The target is the replication termination protein from Alkalicoccobacillus.

Target sequence: MMNEKQRATSRFLIKQRLFIKLYLLKYIEDGRLYGIQMLEQIRDRFQSEGYKPNHADIYRALHELVDSGVIKASKRKLTEDSYQEILIYYIRDTQKAAIIKEQGIKELKDSAALLKKALDDLED

Starting minibinder: NNEEELEAETEAGYEALQEIFDLPLTAAQARGLDAGFSELIFAGPSSGAFTSESVREVARRVLQ

In silico complex, binder last:
Amino acid sequence: MMNEKQRATSRFLIKQRLFIKLYLLKYIEDGRLYGIQMLEQIRDRFQSEGYKPNHADIYRALHELVDSGVIKASKRKLTEDSYQEILIYYIRDTQKAAIIKEQGIKELKDSAALLKKALDDLED
Amino acid sequence: NNEEELEAETEAGYEALQEIFDLPLTAAQARGLDAGFSELIFAGPSSGAFTSESVREVARRVLQ
């Protein structure tokens, strides 16, 4: 058995889990966000390309980053006038985060170079 | 549980999670689900806390 086929990500020739982790780490470093907000940021960023990860995709990536000790979270009150709590993520291990970012950037460069060469050869 | 069984239980949890997020949710409900599911994640996979059963229990509590 394997992961179900990821039709939305296969057309980009990118490993989705690593791609999502890159953006999660970026958003976690840039601000104090919870899981739904990070999903919304990714969907908004890539709306024109038609990349729309689902909720499970985000939580799988968050789970793996927590398990490997890269990130952690703490409870925060949503607003001063609300009792609703959320979990805000932050970087726990900057060296592990950097390794993931390096690997992810390399894979992005590899995929981009392949796709660019294919377009150069095949576009009218 | 062996490693394969734990992975299967965790994946069933993500399938349940996605089914729940596919429901028509208010913003407050979505935030409540995010908090509850994130707490299950922080209990860690070795604890067995993130399963289809626990995910659905969080949903039941949040969406009642």

All structures and binding effects described here are computed predictions, and none has been measured.

The first variant puts Ser38→Phe into helix 2 of the binder, where serine lies against target Leu87 and hydrogen-bonds to Tyr89. This is predicted to be damaging, so the starting design remains the template, the best design so far. The ring reaches target Gly35, Tyr59 and Leu62, but the bond to Tyr89 disappears, as do those from binder Ala28 and Arg31 to target Gln84. The added bulk probably disturbs how the helix sits.

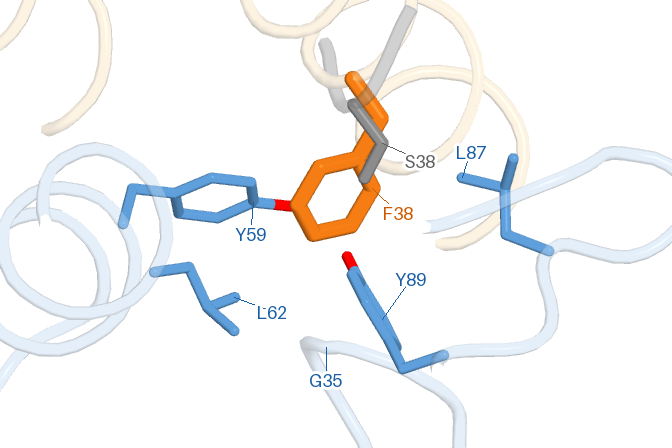
Ser38→Phe, with the old side chain gray, the new one orange, and target Gly35, Tyr59, Leu62, Leu87 and Tyr89 blue. In every panel, a dashed line is a polar contact in that particular model; the text goes by what most predictions agree on, which may be fewer bonds.

Arg31→Tyr replaces a helix 2 arginine that touches target Tyr34, Leu78 and Gln84 and hydrogen-bonds to that glutamine. Predicted affinity is about unchanged, and the template keeps arginine. Tyrosine still meets Tyr34 and Gln84, suggesting that the hydrogen bond and the Leu78 contact are dispensable.

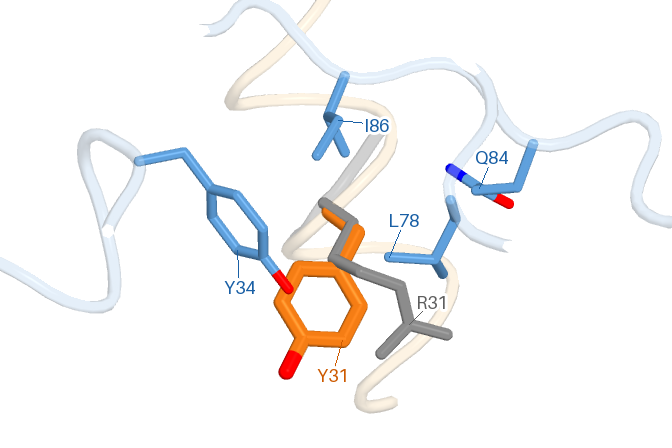
Arg31→Tyr beside target Tyr34, Leu78, Gln84 and Ile86.

Ala35→Lys lengthens a helix 2 residue that only grazes target Glu85, Ile86 and Leu87. The variant comes out ahead in the prediction and becomes the template. Lysine rests against Glu85 and Leu87, while binder Glu39 loses its salt bridge to target Lys75. Better coverage of the target strand may outweigh that loss.

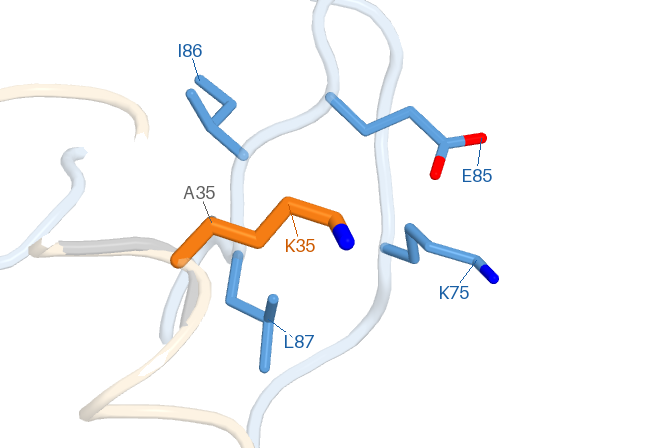
Ala35→Lys with target Lys75, Glu85, Ile86 and Leu87.

In helix 1, Thr10→Arg changes a residue in marginal contact with target His63. Predicted affinity increases, and Arg10 is carried forward. Arginine lies along His63 and forms a salt bridge with target Asp67, although binder Leu17 slips off target Ala56. Its reach and positive charge seem well suited to this acidic spot on the target helix.

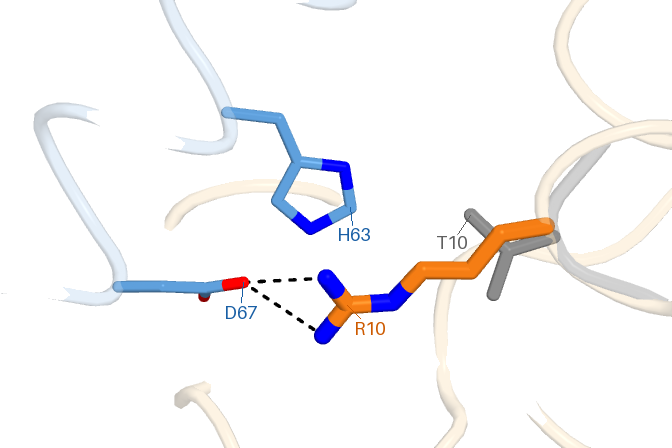
Thr10→Arg near target His63 and Asp67.

Phe21→Leu alters a helix 1 ring nestled among target Ile36, His55 and Tyr59. The result is a predicted loss, so phenylalanine stays. Leucine keeps His55 and Tyr59 but misses Ile36, which suggests that this site needs size as well as hydrophobicity.

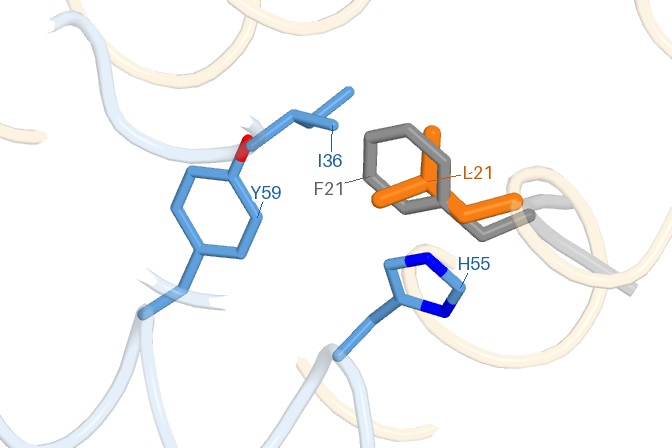
Phe21→Leu among target Ile36, His55 and Tyr59.

Glu39→Ile removes a charge from helix 2, where the template's glutamate touches only target Leu87. The replacement is predicted to be tolerated, without a gain, and is not adopted. Isoleucine makes the same contact, so the charge appears to matter little in this template.

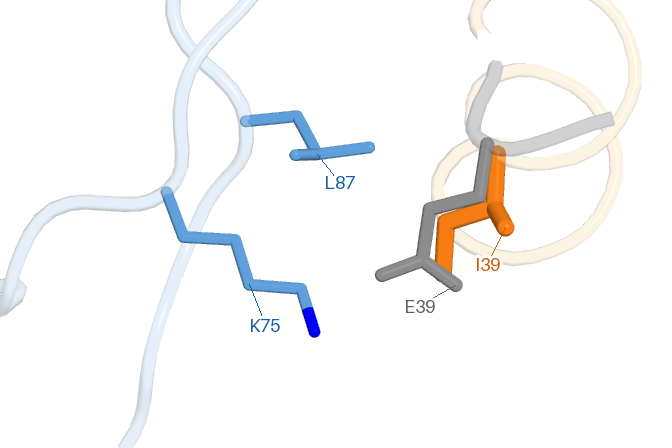
Glu39→Ile beside target Lys75 and Leu87.

Phe21→Asp puts a short acid in place of the ring that contacts target Ile36, His55 and Tyr59. Predicted affinity decreases sharply. Aspartate hydrogen-bonds to the side chain and backbone of His55, but the ring's packing is gone. The binder also shifts, making new contacts elsewhere while its Gln18 loses hold of target Asn54, His55 and Ala56. Placing a charge in a largely nonpolar site is probably costly.

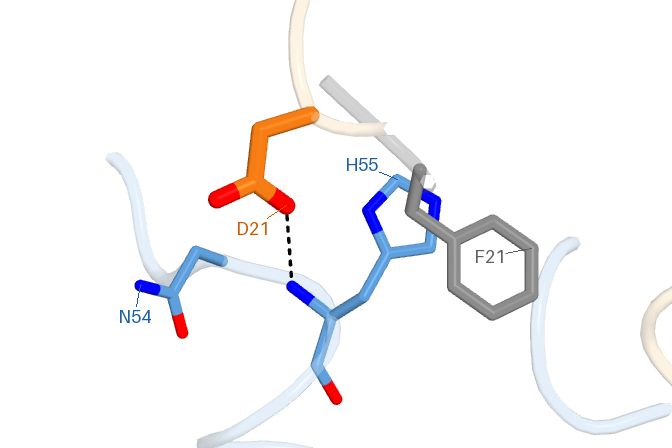
Phe21→Asp with target Asn54 and His55, the old binder laid onto the new pose.

Arg31→Ile shortens a side chain that, in the current template, spans target Tyr34, Leu78, Gln84 and Ile86 and hydrogen-bonds to Gln84. The prediction is about level, and arginine is retained. Isoleucine touches only Tyr34, and the backbone bond from binder Ala28 to Gln84 is lost. A new salt bridge between binder Lys35 and target Glu85 may compensate.

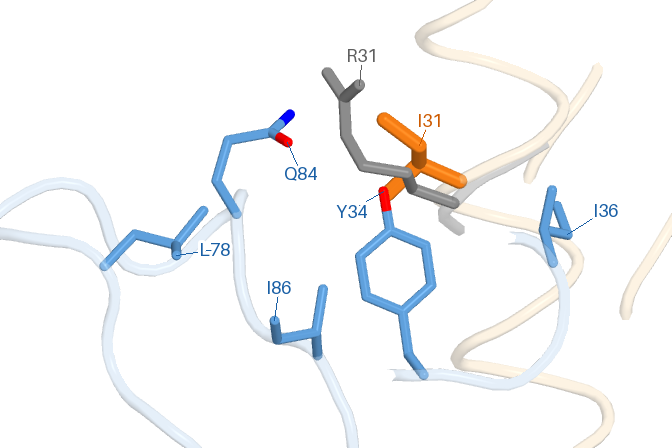
Arg31→Ile with target Tyr34, Ile36, Leu78, Gln84 and Ile86.

Arg10→Pro exchanges the helix 1 residue that leans on target His63 and pairs with Asp67. This variant falls far behind in the prediction. Proline makes no lasting target contact, and because it lacks a backbone amide hydrogen, it may also destabilize the helix.

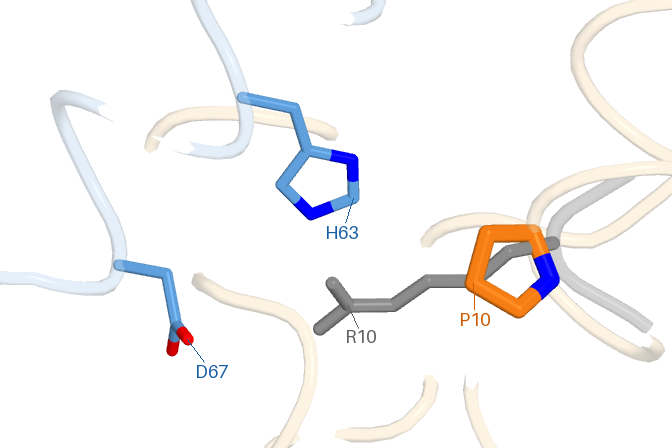
Arg10→Pro near target His63 and Asp67.

Phe21→His offers a smaller, more polar ring where phenylalanine meets target Ile36, His55 and Tyr59. It is predicted to be damaging. Histidine holds on to His55 alone, so aromatic character by itself seems insufficient to bridge these residues.

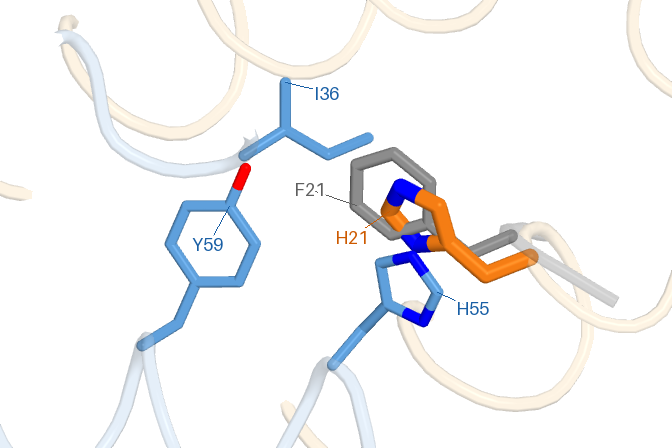
Phe21→His among target Ile36, His55 and Tyr59.

Phe21→Gln presents a flexible, neutral amide to the same target patch of Ile36, His55 and Tyr59. Predicted affinity decreases. Glutamine contacts only His55, and added packing by binder Asp34 and Lys35 does not make up the difference. The likely cost is the missing nonpolar contact with Ile36 and Tyr59.

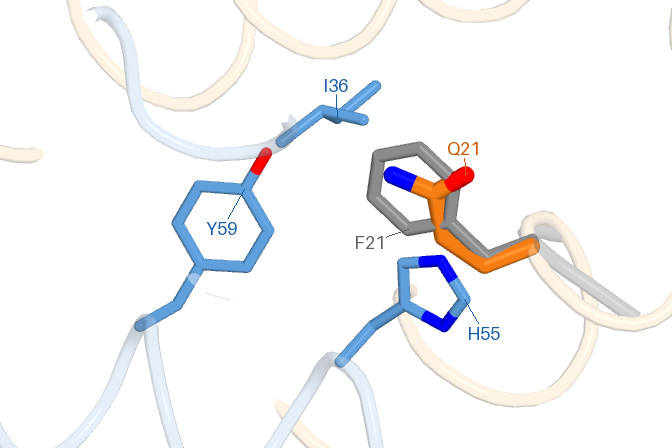
Phe21→Gln with target Ile36, His55 and Tyr59.

In helix 2, Glu39→Met swaps the acid resting on target Leu87 for a flexible nonpolar chain. The predicted effect is neutral, leaving the template as it is. Methionine also rests on Leu87, while binder Ala28 and Arg31 lose contacts with target Gln84. As with isoleucine, extra hydrophobicity seems to bring no net benefit.

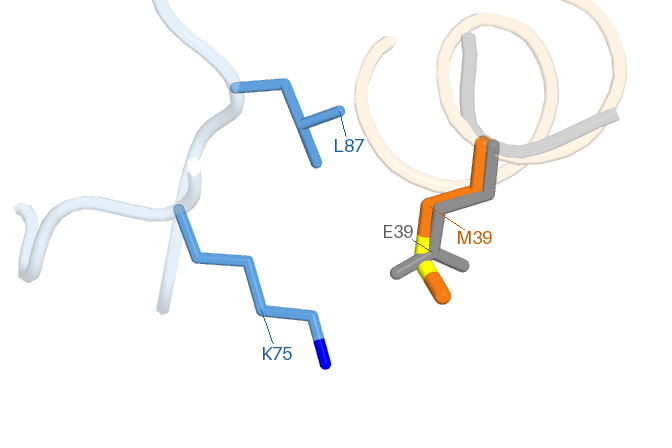
Glu39→Met beside target Lys75 and Leu87.

Arg31→Val places a small branched residue where arginine reaches target Tyr34, Leu78, Gln84 and Ile86. It is predicted to be tolerated, though no better, and is not kept. Valine retains Tyr34 and Gln84, and binder Lys35 again gains a salt bridge to target Glu85. Every residue tried at position 31 touches target Tyr34, which may be all that is needed there.

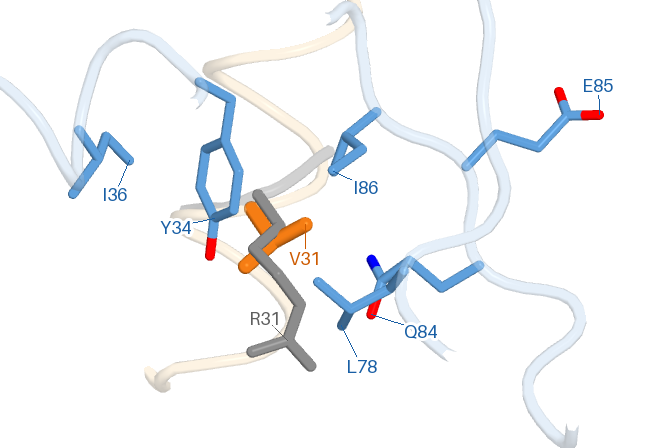
Arg31→Val with target Tyr34, Leu78, Gln84, Glu85 and Ile86.

Asp34→Tyr replaces a helix 2 aspartate that sits against target Tyr34 and Ile36 and hydrogen-bonds to Tyr59 and the backbone of Gly35 and Ile36. A large predicted loss follows. The new tyrosine finds hydrogen bonds to target His55 and Tyr59, but the bonds to the target backbone vanish, and binder Phe21, Ala28 and Arg31 all lose contacts. Aspartate probably caps the exposed amides at the start of a target helix, a job for which a bulky ring is poorly shaped.

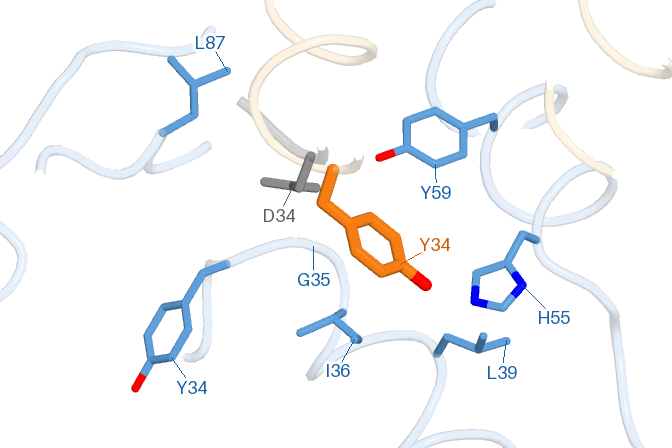
Binder Asp34→Tyr amid target Tyr34, Gly35, Ile36, His55 and Tyr59.

Lys35→Tyr changes the helix 2 lysine that touches target Glu85 and sits near the like charge of Lys75. Predicted affinity holds about steady, so lysine remains. Tyrosine hydrogen-bonds to both residues and also covers target Ile86 and Leu87, while binder Glu39 leaves Leu87. The contacts do not explain why this richer network brings no gain.

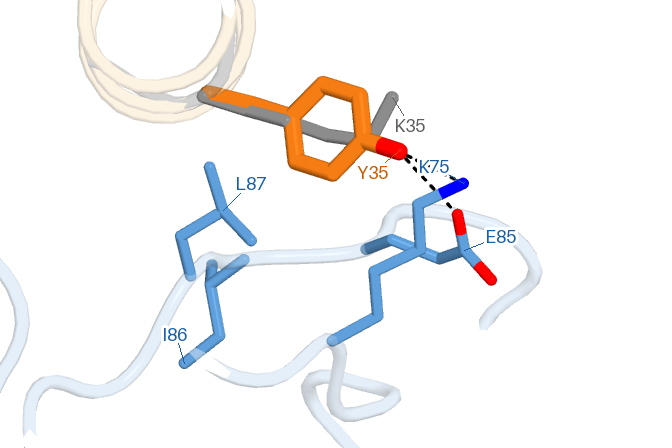
Lys35→Tyr with target Lys75, Glu85, Ile86 and Leu87.

Tyr14→Arg concerns a helix 1 ring that lies against target Arg60 and His63 and hydrogen-bonds to the histidine. The replacement is predicted to be severely damaging. The variant cannot be placed reliably on the target, so its contacts are unknown. Losing the ring and bringing a positive charge close to Arg60 are plausible causes.

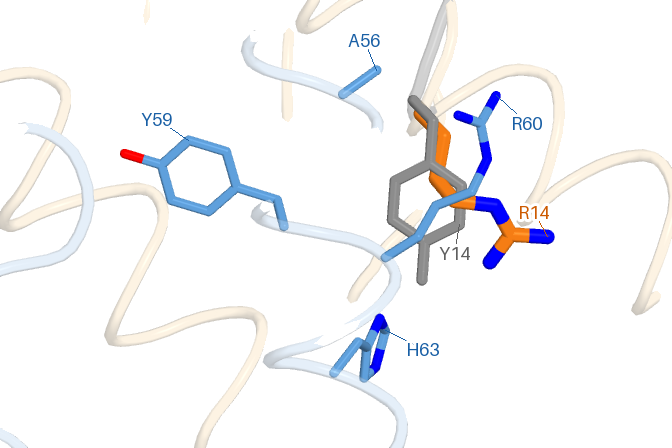
Tyr14→Arg laid onto the earlier design's pose, with target Ala56, Tyr59, Arg60 and His63.

One turn along helix 1, Gln18→Tyr replaces an amide that touches target Asn54 and His55 and hydrogen-bonds to the backbone of His55 and Ala56. It comes out behind in the prediction. Tyrosine keeps only the Asn54 contact, pointing to the lost backbone bonds as the likely reason.

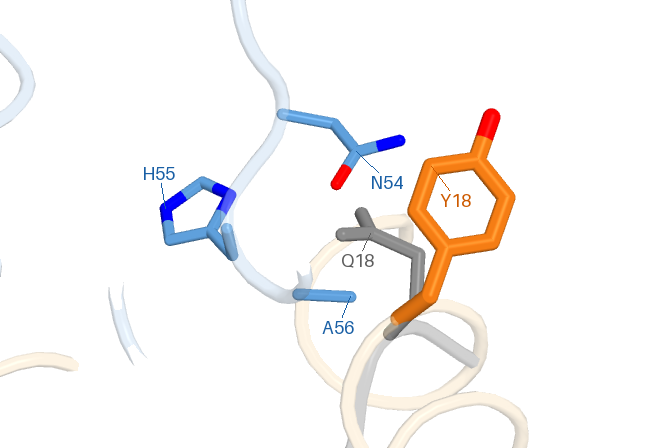
Gln18→Tyr beside target Asn54, His55 and Ala56.

Phe42→Val trims a helix 2 ring that contacts target Val66, Lys72, Ala73 and Tyr89. This is predicted to be advantageous, and valine enters the template. It touches only Val66, while binder Lys35 gains packing against target Ile86, and binder Ser38 against target Tyr89. The smaller side chain may let helix 2 settle more comfortably onto the target strands.

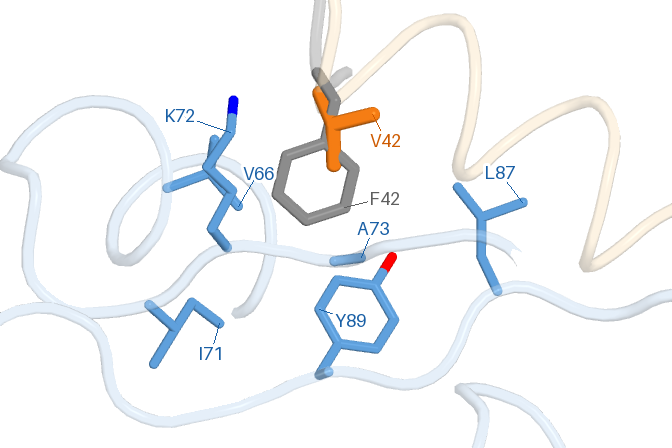
Phe42→Val with target Val66, Lys72, Ala73 and Tyr89.

The best design overall combines Thr10→Arg, Ala35→Lys and Phe42→Val. It comes out far ahead of the start in the prediction, with a confidently modelled interface.

Final sequence: NNEEELEAEREAGYEALQEIFDLPLTAAQARGLDKGFSELIVAGPSSGAFTSESVREVARRVLQ

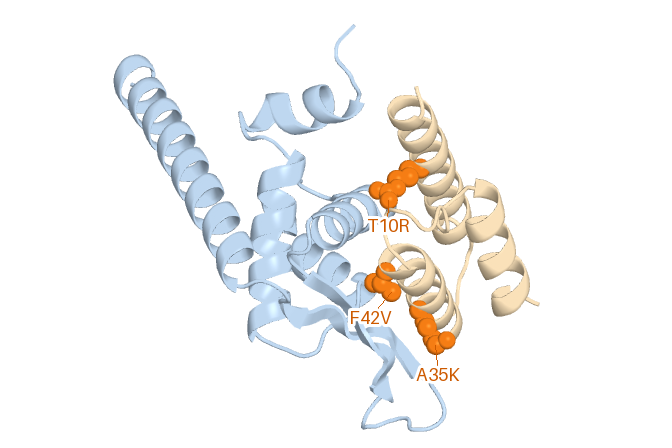
The final complex, with the target pale blue, the binder pale orange, and side chains that differ from the start as orange spheres.

For this target, the predictions favor aromatic anchors on binder helix 1: phenylalanine at 21 across target Ile36, His55 and Tyr59, and tyrosine at 14 against Arg60 and His63. They also favor polar side chains that bond to the target backbone, namely binder Gln18 and Asp34, and a long, positive residue at 10 that reaches target Asp67. Binder Glu11 pairs with target Arg60, and binder Ile41 lies against target Tyr59, His63 and Val66, but no variant tests either position.

Along helix 2, the predictions prefer a small hydrogen-bonding residue at 38, a compact nonpolar one at 42, and a side chain at 35 long enough to reach target Glu85, with lysine and tyrosine doing about equally well. Positions 31 and 39 accept every replacement tried. The changes to avoid, judging by predicted affinity, are smaller or more polar residues at 21 (especially aspartate), bulky rings at 18, 34 or 38, arginine at 14 and proline at 10.